Binding a polar helical surface on a Hymenobacter ferritin-like protein

A surface rich in charged and amide side chains is already well satisfied by water, and a binder must replace the interactions it displaces. This is the problem posed by the target, a ferritin-like domain-containing protein from Hymenobacter, where the site runs along helices that mix polar groups with small nonpolar patches.

The target sequence is: MNQQALKDLIKTALSALQSGGEVGAKATADALKAATNPDLRAALNQDIEVAKDWTKRIEAAIAEVGGVPSQDNKIVEAHYEVSKETQKEAETETVRDLGIISSAQLSLLYWVASFGTLREYAEAAGYTQTAQAMQQSLHEAKQADEQYTAIAKSILATK

The starting design, a minibinder of 65 residues, is: SLSPEESAGLFAEAREAVRTSKDNEELTDRMQEIIARAPDQDKVKLRELNTQARIRRIEAARAAQ

Folding the sequences together gives this model.
Amino acid sequence: MNQQALKDLIKTALSALQSGGEVGAKATADALKAATNPDLRAALNQDIEVAKDWTKRIEAAIAEVGGVPSQDNKIVEAHYEVSKETQKEAETETVRDLGIISSAQLSLLYWVASFGTLREYAEAAGYTQTAQAMQQSLHEAKQADEQYTAIAKSILATK
Amino acid sequence: SLSPEESAGLFAEAREAVRTSKDNEELTDRMQEIIARAPDQDKVKLRELNTQARIRRIEAARAAQ
């Protein structure tokens, strides 16, 4: 295994998560303003608080690996743009809430994949603190995703 | 960081919040306060407890409809 090439991949991935976290925080705050279902609002509020810890973990990971290149996260930016369009086009509060859930779960699955691969790659590269932090965020992301599914089912059952 | 006894106290508060909160809004507010006081290691476990409790309450409410 070329260890430097692996470390460069980890650095690029961490840079993408740092940028994505900034965009994701704005997207979550905007979604909260539009959401009406009480369980959905509570889940979005929890995600705002969890994201603050993800930001701290990513910053610590960047320090462990010795810094990262700058880059924009085009994936999270696109998720945010699509979410805004879906919210604008929704004809009812209920459909808007369902669209917010869909957008949140799409974003969470991006984070699940990103944290999961970074955990494994960081472990292999000897970045032990990063691997532990990514495992923590991976667990939280999977839990959040499961909750959005439950909320969507509940909303759909009332109709 | 917290001693084992202080950490056990946070989890006891969290279990009480799960048992006694009237709805998921109250549960969320109480758990956010508890989690804010926790060290990072305990936060992950407390968040799992909160999320699983909320899911069970949401599912129970749906089944009762």

None of these binders has been made or assayed; structures and outcomes alike are computed. A script chooses the edits, which always refer to the binder, and each design is built on and compared with the best so far, called the working design.

The first design combines p.Asn24Lys and p.Thr28Tyr in helix 2, where Asn24 hydrogen-bonds to target Asp39 and Thr28 grazes target Ala42. Predicted binding is far weaker. The binder cannot be placed reliably, so its new contacts are unknown, although either larger side chain might crowd the facing helix.

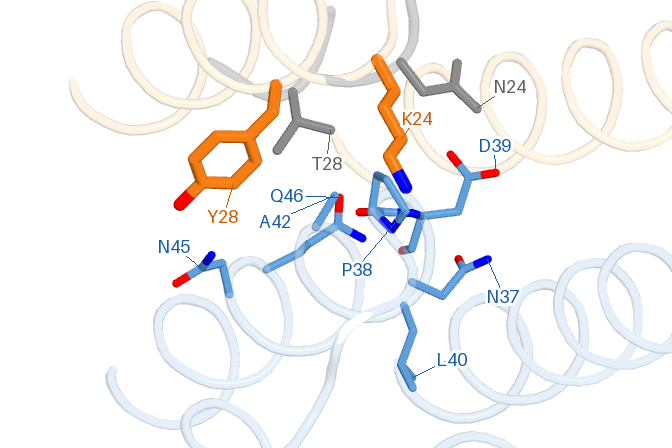
Edits p.Asn24Lys and p.Thr28Tyr are overlaid on the earlier pose near target Asp39 and Ala42, with old side chains gray, new ones orange and target residues blue. Each close-up shows one of several predicted models, with close polar atoms joined by dashes; a bond that most other predictions lack is treated as absent in the text.

In helix 3, p.Asn50His and p.Ile58Val change a hydrogen-bond partner of target Gln46 and a side chain resting against target Asp39, Ala150 and Ile151. The result is a large predicted loss, with no dependable model of the complex. Histidine may not reproduce the amide's geometry, and valine may reach less of the surface.

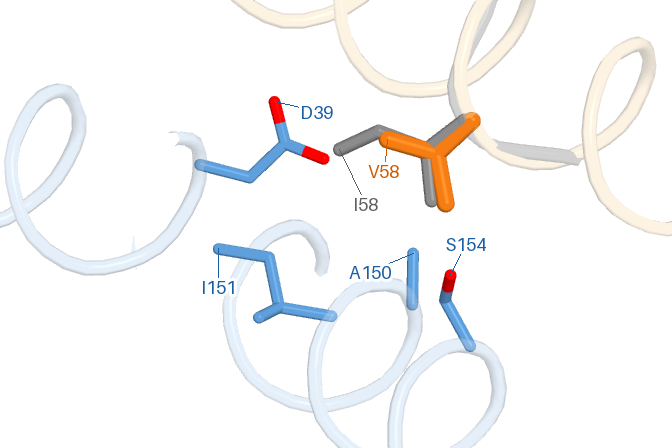
Edit p.Ile58Val is superimposed on the earlier pose beside target Asp39, Ala150 and Ile151.

The next design carries p.Arg47Leu and p.Gln65Val. Binder Arg47 lies against target Val50 and forms salt bridges with target Asp53 and Glu140, close to the like charge of target Arg57; the terminal Gln65 just reaches target Ala157 and Thr158. The design greatly underperforms in silico. The binder shifts, bringing Leu47 to target Ala63 and Val65 to target Ala29, Asp30 and Lys33, and hydrogen bonds to target Gln46 and Gln143 disappear. The arginine's ion pairs plausibly help hold the helix in register.

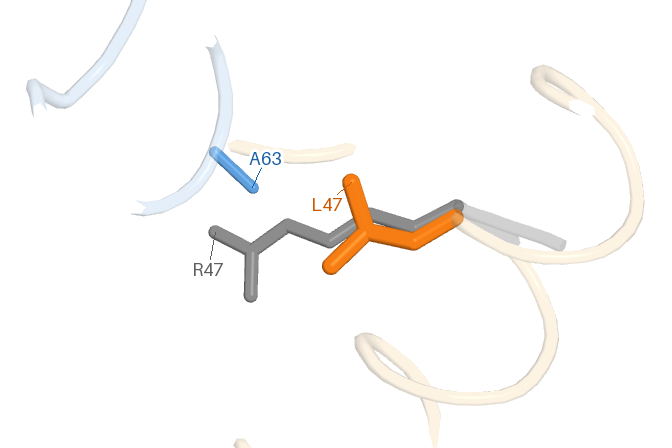
Edit p.Arg47Leu appears near target Ala63, with the old binder laid onto the new pose.

With p.Asp29Glu and p.Gln32Asn, the edits fall on an aspartate with no persistent target contact and a glutamine that skims target Asn45, Gln46 and Glu49. Predicted affinity is higher, and this becomes the working design. Binder Asn32 settles against target Glu49, binder Thr28 meets target Gln46, and binder Glu25 touches target Pro38 and pairs with target Arg41. Helix 3 gives up some packing against target Gln147, Ile151 and Ser154. The shorter amide may let helix 2 sit closer, but neither edit can be credited alone.

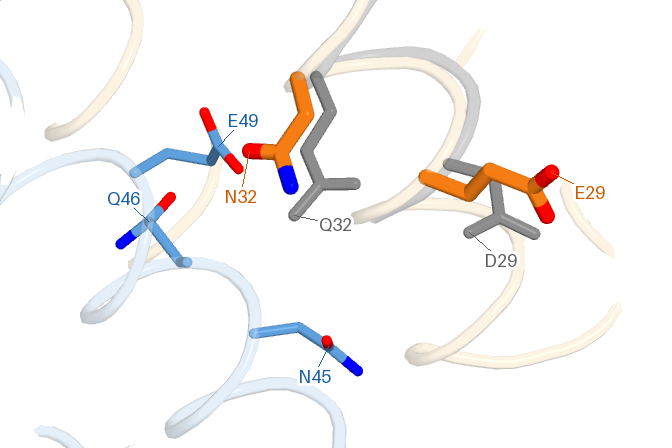
Edits p.Gln32Asn and p.Asp29Glu are shown with target Asn45, Gln46 and Glu49.

Near the binder's C terminus, p.Arg62Ile and p.Gln65Trp replace an arginine lying against target Lys153 and Ala157 and the glutamine that brushes target Ala157 and Thr158. A large predicted loss follows, and no reliable binding mode emerges. Bulky hydrophobic groups may find too little to cover at this edge of the site.

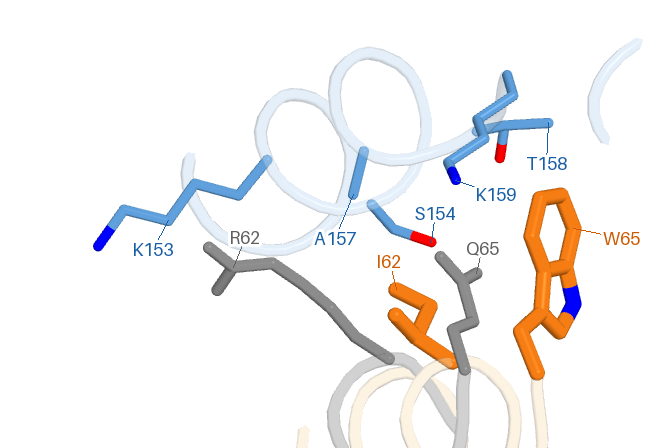
Edits p.Arg62Ile and p.Gln65Trp are overlaid on the earlier pose near target Lys153, Ala157 and Thr158.

Another design pairs p.Glu25Leu with p.Val44Pro. Binder Glu25 contacts target Pro38 and forms the salt bridge with target Arg41, while Val44 sits against target Gln136, His139 and Glu140. Predicted binding is weaker. Leu25 makes no lasting contact, Pro44 retains only target Gln136, and binder Lys43 loses its salt bridge to target Asp53. The missing ion pairs and proline's constraint on helix 3 could both contribute.

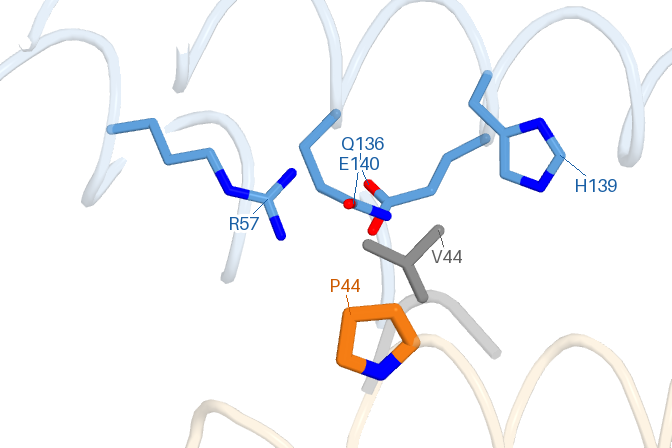
Edit p.Val44Pro is shown beside target Gln136, His139 and Glu140.

Edits p.Arg54Thr and p.Arg62Trp exchange an arginine hydrogen-bonded to target Gln147 and the one beside target Lys153 and Ala157. This design underperforms in silico. Thr54 touches target Gln147 without the hydrogen bond, Trp62 lies against target Ser154 and Ala157, and binder Ile58 leaves target Ala150. Binder Asp40 gains polar interactions with target Arg57 and Gln136, apparently too little compensation.

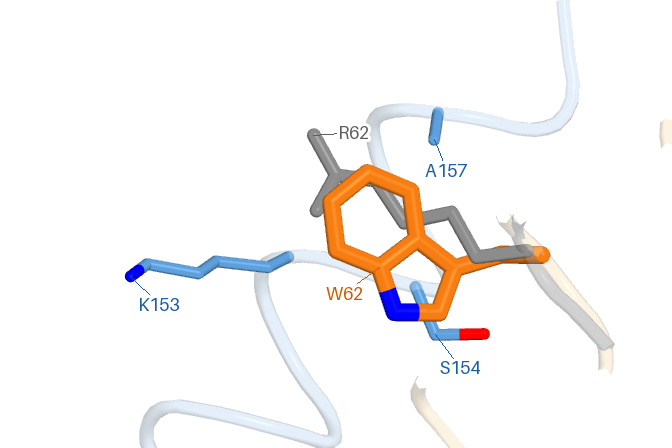
Edit p.Arg62Trp is shown with target Lys153, Ser154 and Ala157.

The combination of p.Ile58Leu and p.Arg62Ala alters the isoleucine now touching target Asp39 and Ala150, together with the arginine contacting target Lys153 and Ala157. Predicted affinity is lower. Leu58 additionally reaches target Ile151, but Ala62 has no stable partner, and the salt bridge from binder Glu25 to target Arg41 is lost. Alanine is probably too short to span the gap that arginine crosses.

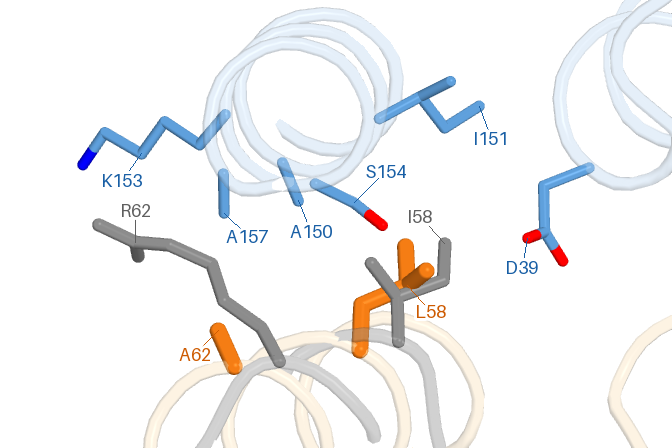
Edits p.Ile58Leu and p.Arg62Ala are shown with target Asp39, Ala150, Ile151, Lys153 and Ala157.

Where the binder's loop enters helix 3, p.Pro39Glu and p.Gln41Pro change residues that have no consistent contact with the target. The outcome is a predicted gain, and both edits join the working design. Glu39 remains free and Pro41 only brushes target Gln136, but between them binder Asp40 now forms a salt bridge with target Arg57 and rests against target Gln136. Proline is often well accommodated at the start of a helix, so the pair may reshape the turn and present Asp40 more favorably.

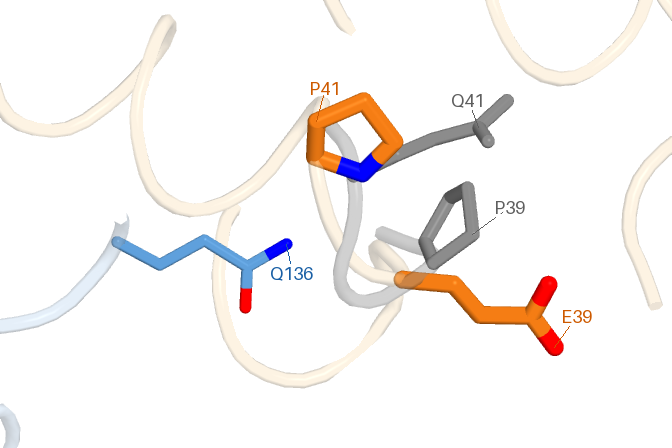
Edits p.Gln41Pro and p.Pro39Glu are shown near target Gln136.

Aromatic rings enter through p.Glu25Tyr and p.Ile58Phe. Beforehand, Glu25 touches target Pro38 and Ala42 and pairs with target Arg41, and Ile58 touches target Asp39. Predicted binding is much weaker. Tyr25 lies against target Arg41 and Ala42, and Phe58 covers target Asp39, Ala150 and Ile151. The broader nonpolar contact may fail to repay the lost salt bridge, or the rings may fit poorly.

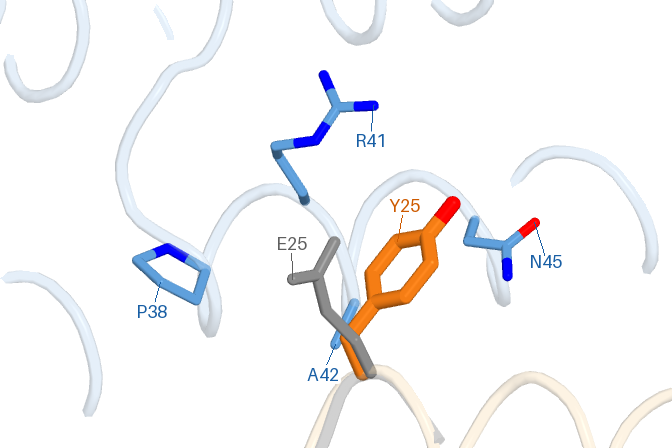
Edit p.Glu25Tyr is shown beside target Pro38, Arg41 and Ala42.

The following design combines p.Thr28Tyr with p.Asn32Thr. Binder Thr28 now nestles among target Ala42, Asn45 and Gln46, while Asn32 hydrogen-bonds to the backbone of target Asn45 and touches target Glu49. The predicted loss is large, and the binder's placement is uncertain. This echoes the earlier Tyr28 design and suggests too little room for a ring, although a second edit is present each time.

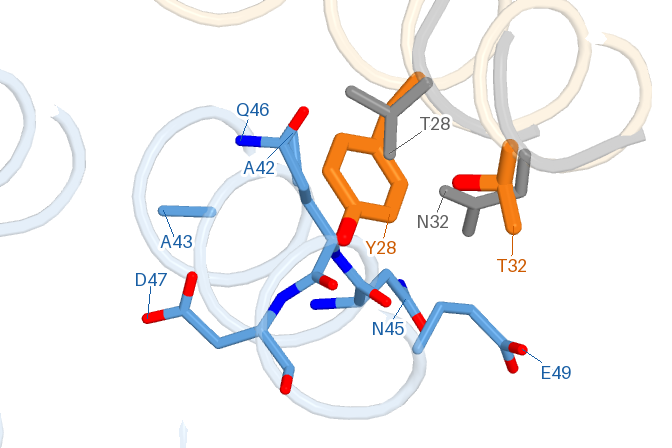
Edits p.Thr28Tyr and p.Asn32Thr are superimposed on the earlier pose near target Ala42, Asn45, Gln46 and Glu49.

Edits p.Asp40Pro and p.Arg62Lys replace the loop residue engaging target Arg57 and Gln136 and the arginine against target Lys153 and Ala157. Predicted affinity is far lower, and there is no trustworthy pose to inspect. Lysine preserves the positive charge, whereas proline removes a carboxylate and restricts the backbone, making the loop edit a plausible but unproven cause.

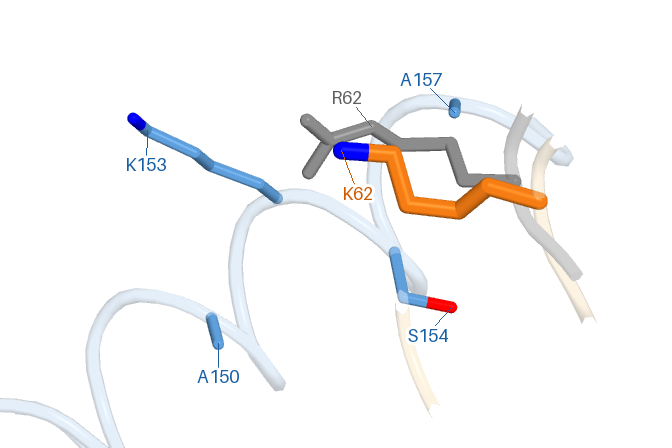
Edit p.Arg62Lys is overlaid on the earlier pose beside target Lys153 and Ala157.

In the design with p.Lys43Ser and p.Arg54Gln, the original lysine forms a salt bridge with target Asp53 and the arginine hydrogen-bonds to target Gln147. There is a predicted loss. Gln54 keeps that hydrogen bond, but Ser43 no longer holds the target, and binder Val44 parts from target His139 and Glu140. Loosening at the start of helix 3 is a likely explanation, though the charge removed at position 54 may also matter.

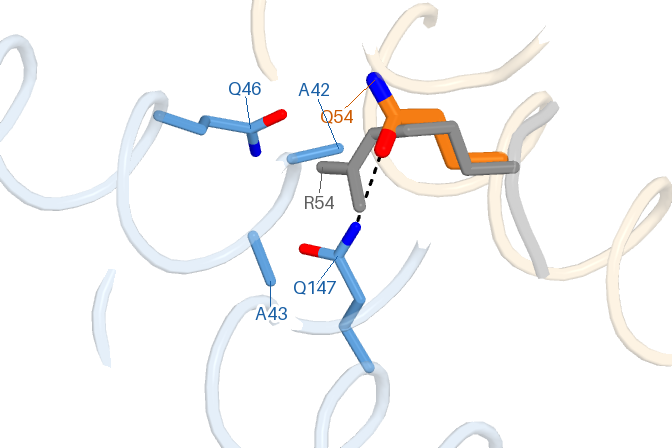
Edit p.Arg54Gln is shown with target Ala42, Gln46 and Gln147.

Next, p.Asp40Phe and p.Arg47Ile substitute the aspartate paired with target Arg57 and the arginine that crosses target Val50 to pair with target Asp53 and Glu140. In silico, the design underperforms by a wide margin. Phe40 retains contact with target Gln136 and Ile47 with target Val50, but their predecessors' salt bridges are gone. Nonpolar contact seems a poor substitute for charge pairing here.

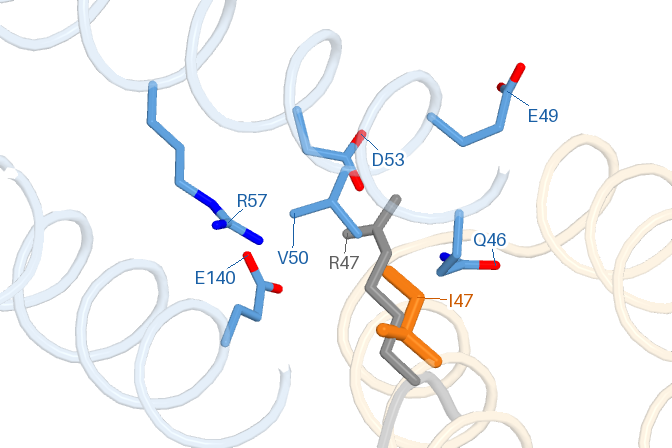
Edit p.Arg47Ile is shown among target Val50, Asp53, Arg57 and Glu140.

The pair p.Lys43Tyr and p.Ile55Val changes the lysine bridging to target Asp53 and an isoleucine seated against target Glu146, Gln147 and Ala150. Predicted binding is far weaker, with no well-defined complex. Tyrosine cannot supply the positive charge and valine fills less space, so either could be responsible.

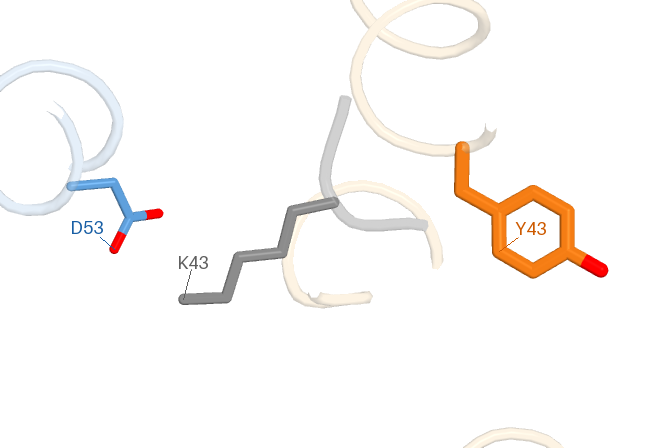
Edit p.Lys43Tyr is laid onto the earlier pose next to target Asp53.

With p.Glu25Trp and p.Arg47Glu, the edits affect the binder's acidic partner for target Arg41 and its basic partner for target Asp53 and Glu140. The result is a large predicted loss. Trp25 spreads over target Arg41, Ala42 and Asn45 without an ion pair, and Glu47 still touches target Val50 but puts negative charge beside target Asp53 and Glu140. Repulsion probably compounds the loss of the salt bridges.

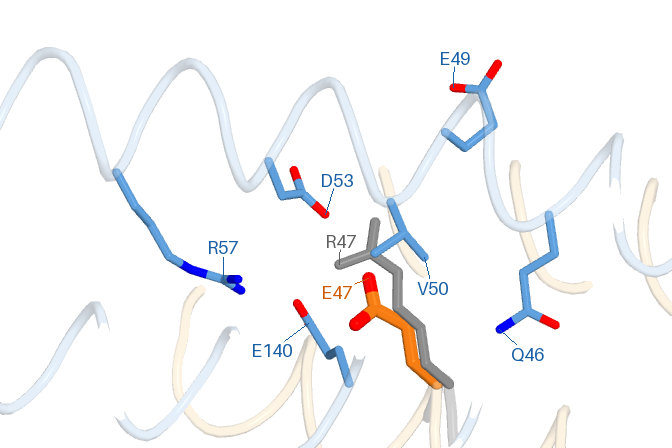
Edit p.Arg47Glu is shown with target Val50, Asp53, Arg57 and Glu140.

In the middle of helix 3, p.Thr51Glu and p.Arg54Tyr replace a threonine that hydrogen-bonds to target Gln46 and touches target Gln143, and the arginine bonded to target Gln147. Predicted affinity is much lower. The binder adopts a different pose, with Glu51 against target Gln132 and Tyr54 against target Ala131, Gln132 and Gln135. The original interface probably cannot accommodate one or both replacements.

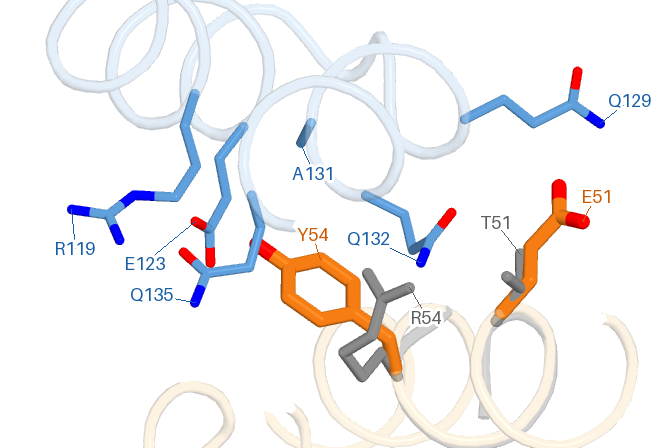
Edits p.Arg54Tyr and p.Thr51Glu appear near target Ala131, Gln132 and Gln135, with the old binder laid onto the new pose.

Edits p.Asp40Pro and p.Arg54Asp together alter the aspartate engaging target Arg57 and Gln136 and the arginine donating a hydrogen bond to target Gln147. The design strongly underperforms in silico and cannot be positioned with confidence. Proline cannot make the loop's salt bridge, and the short, negative Asp54 may be ill suited to the neighborhood of target Asp39.

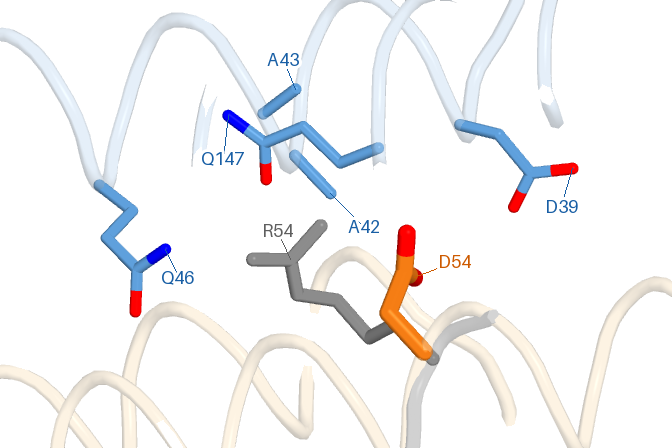
Edit p.Arg54Asp is overlaid on the earlier pose near target Asp39, Gln46 and Gln147.

The best design overall carries p.Asp29Glu, p.Gln32Asn, p.Pro39Glu and p.Gln41Pro. Its predicted binding is far stronger than that of the starting design, and its interface is modelled with confidence.

Its sequence is: SLSPEESAGLFAEAREAVRTSKDNEELTERMNEIIARAEDPDKVKLRELNTQARIRRIEAARAAQ

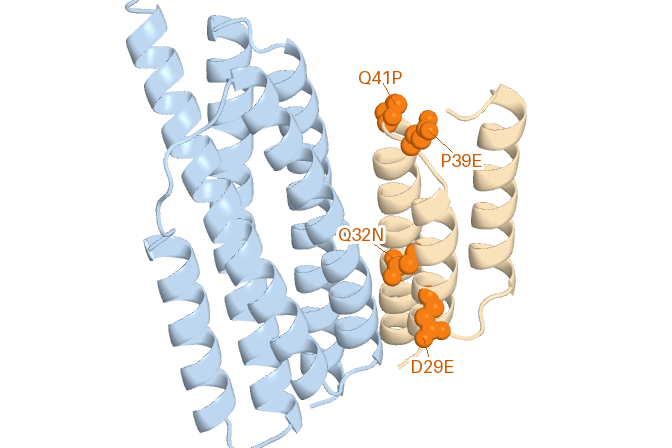
The whole final complex is shown with the target pale blue, the binder pale orange and side chains that differ from the start as orange spheres.

The predictions favor a binder that answers this target's charges locally, although paired edits leave each position's share an inference. Binder Lys43 and Arg47 supply long, positive side chains for target Asp53, with Arg47 also reaching target Glu140, while binder Glu25 and Asp40 supply carboxylates for target Arg41 and Arg57, respectively. The center calls for hydrogen-bonding groups: binder Asn50 and Thr51 for target Gln46, binder Glu48 for target His139, binder Gln52 for target Gln143 and Glu146, and binder Arg54 for target Gln147.

Around this polar network, the models favor aliphatic packing from binder Val44, Ile55 and Ile58, the reach of binder Arg62, and compact polar residues at binder positions 24, 28 and 32. Both predicted gains come from peripheral edits that appear to bring neighboring residues into contact. The predictions argue against trading salt bridges for hydrophobic bulk, adding aromatic rings along the interface, placing an acid opposite the target's acidic patch, and putting proline at the contacting binder positions 40 and 44, even though it is accommodated at position 41.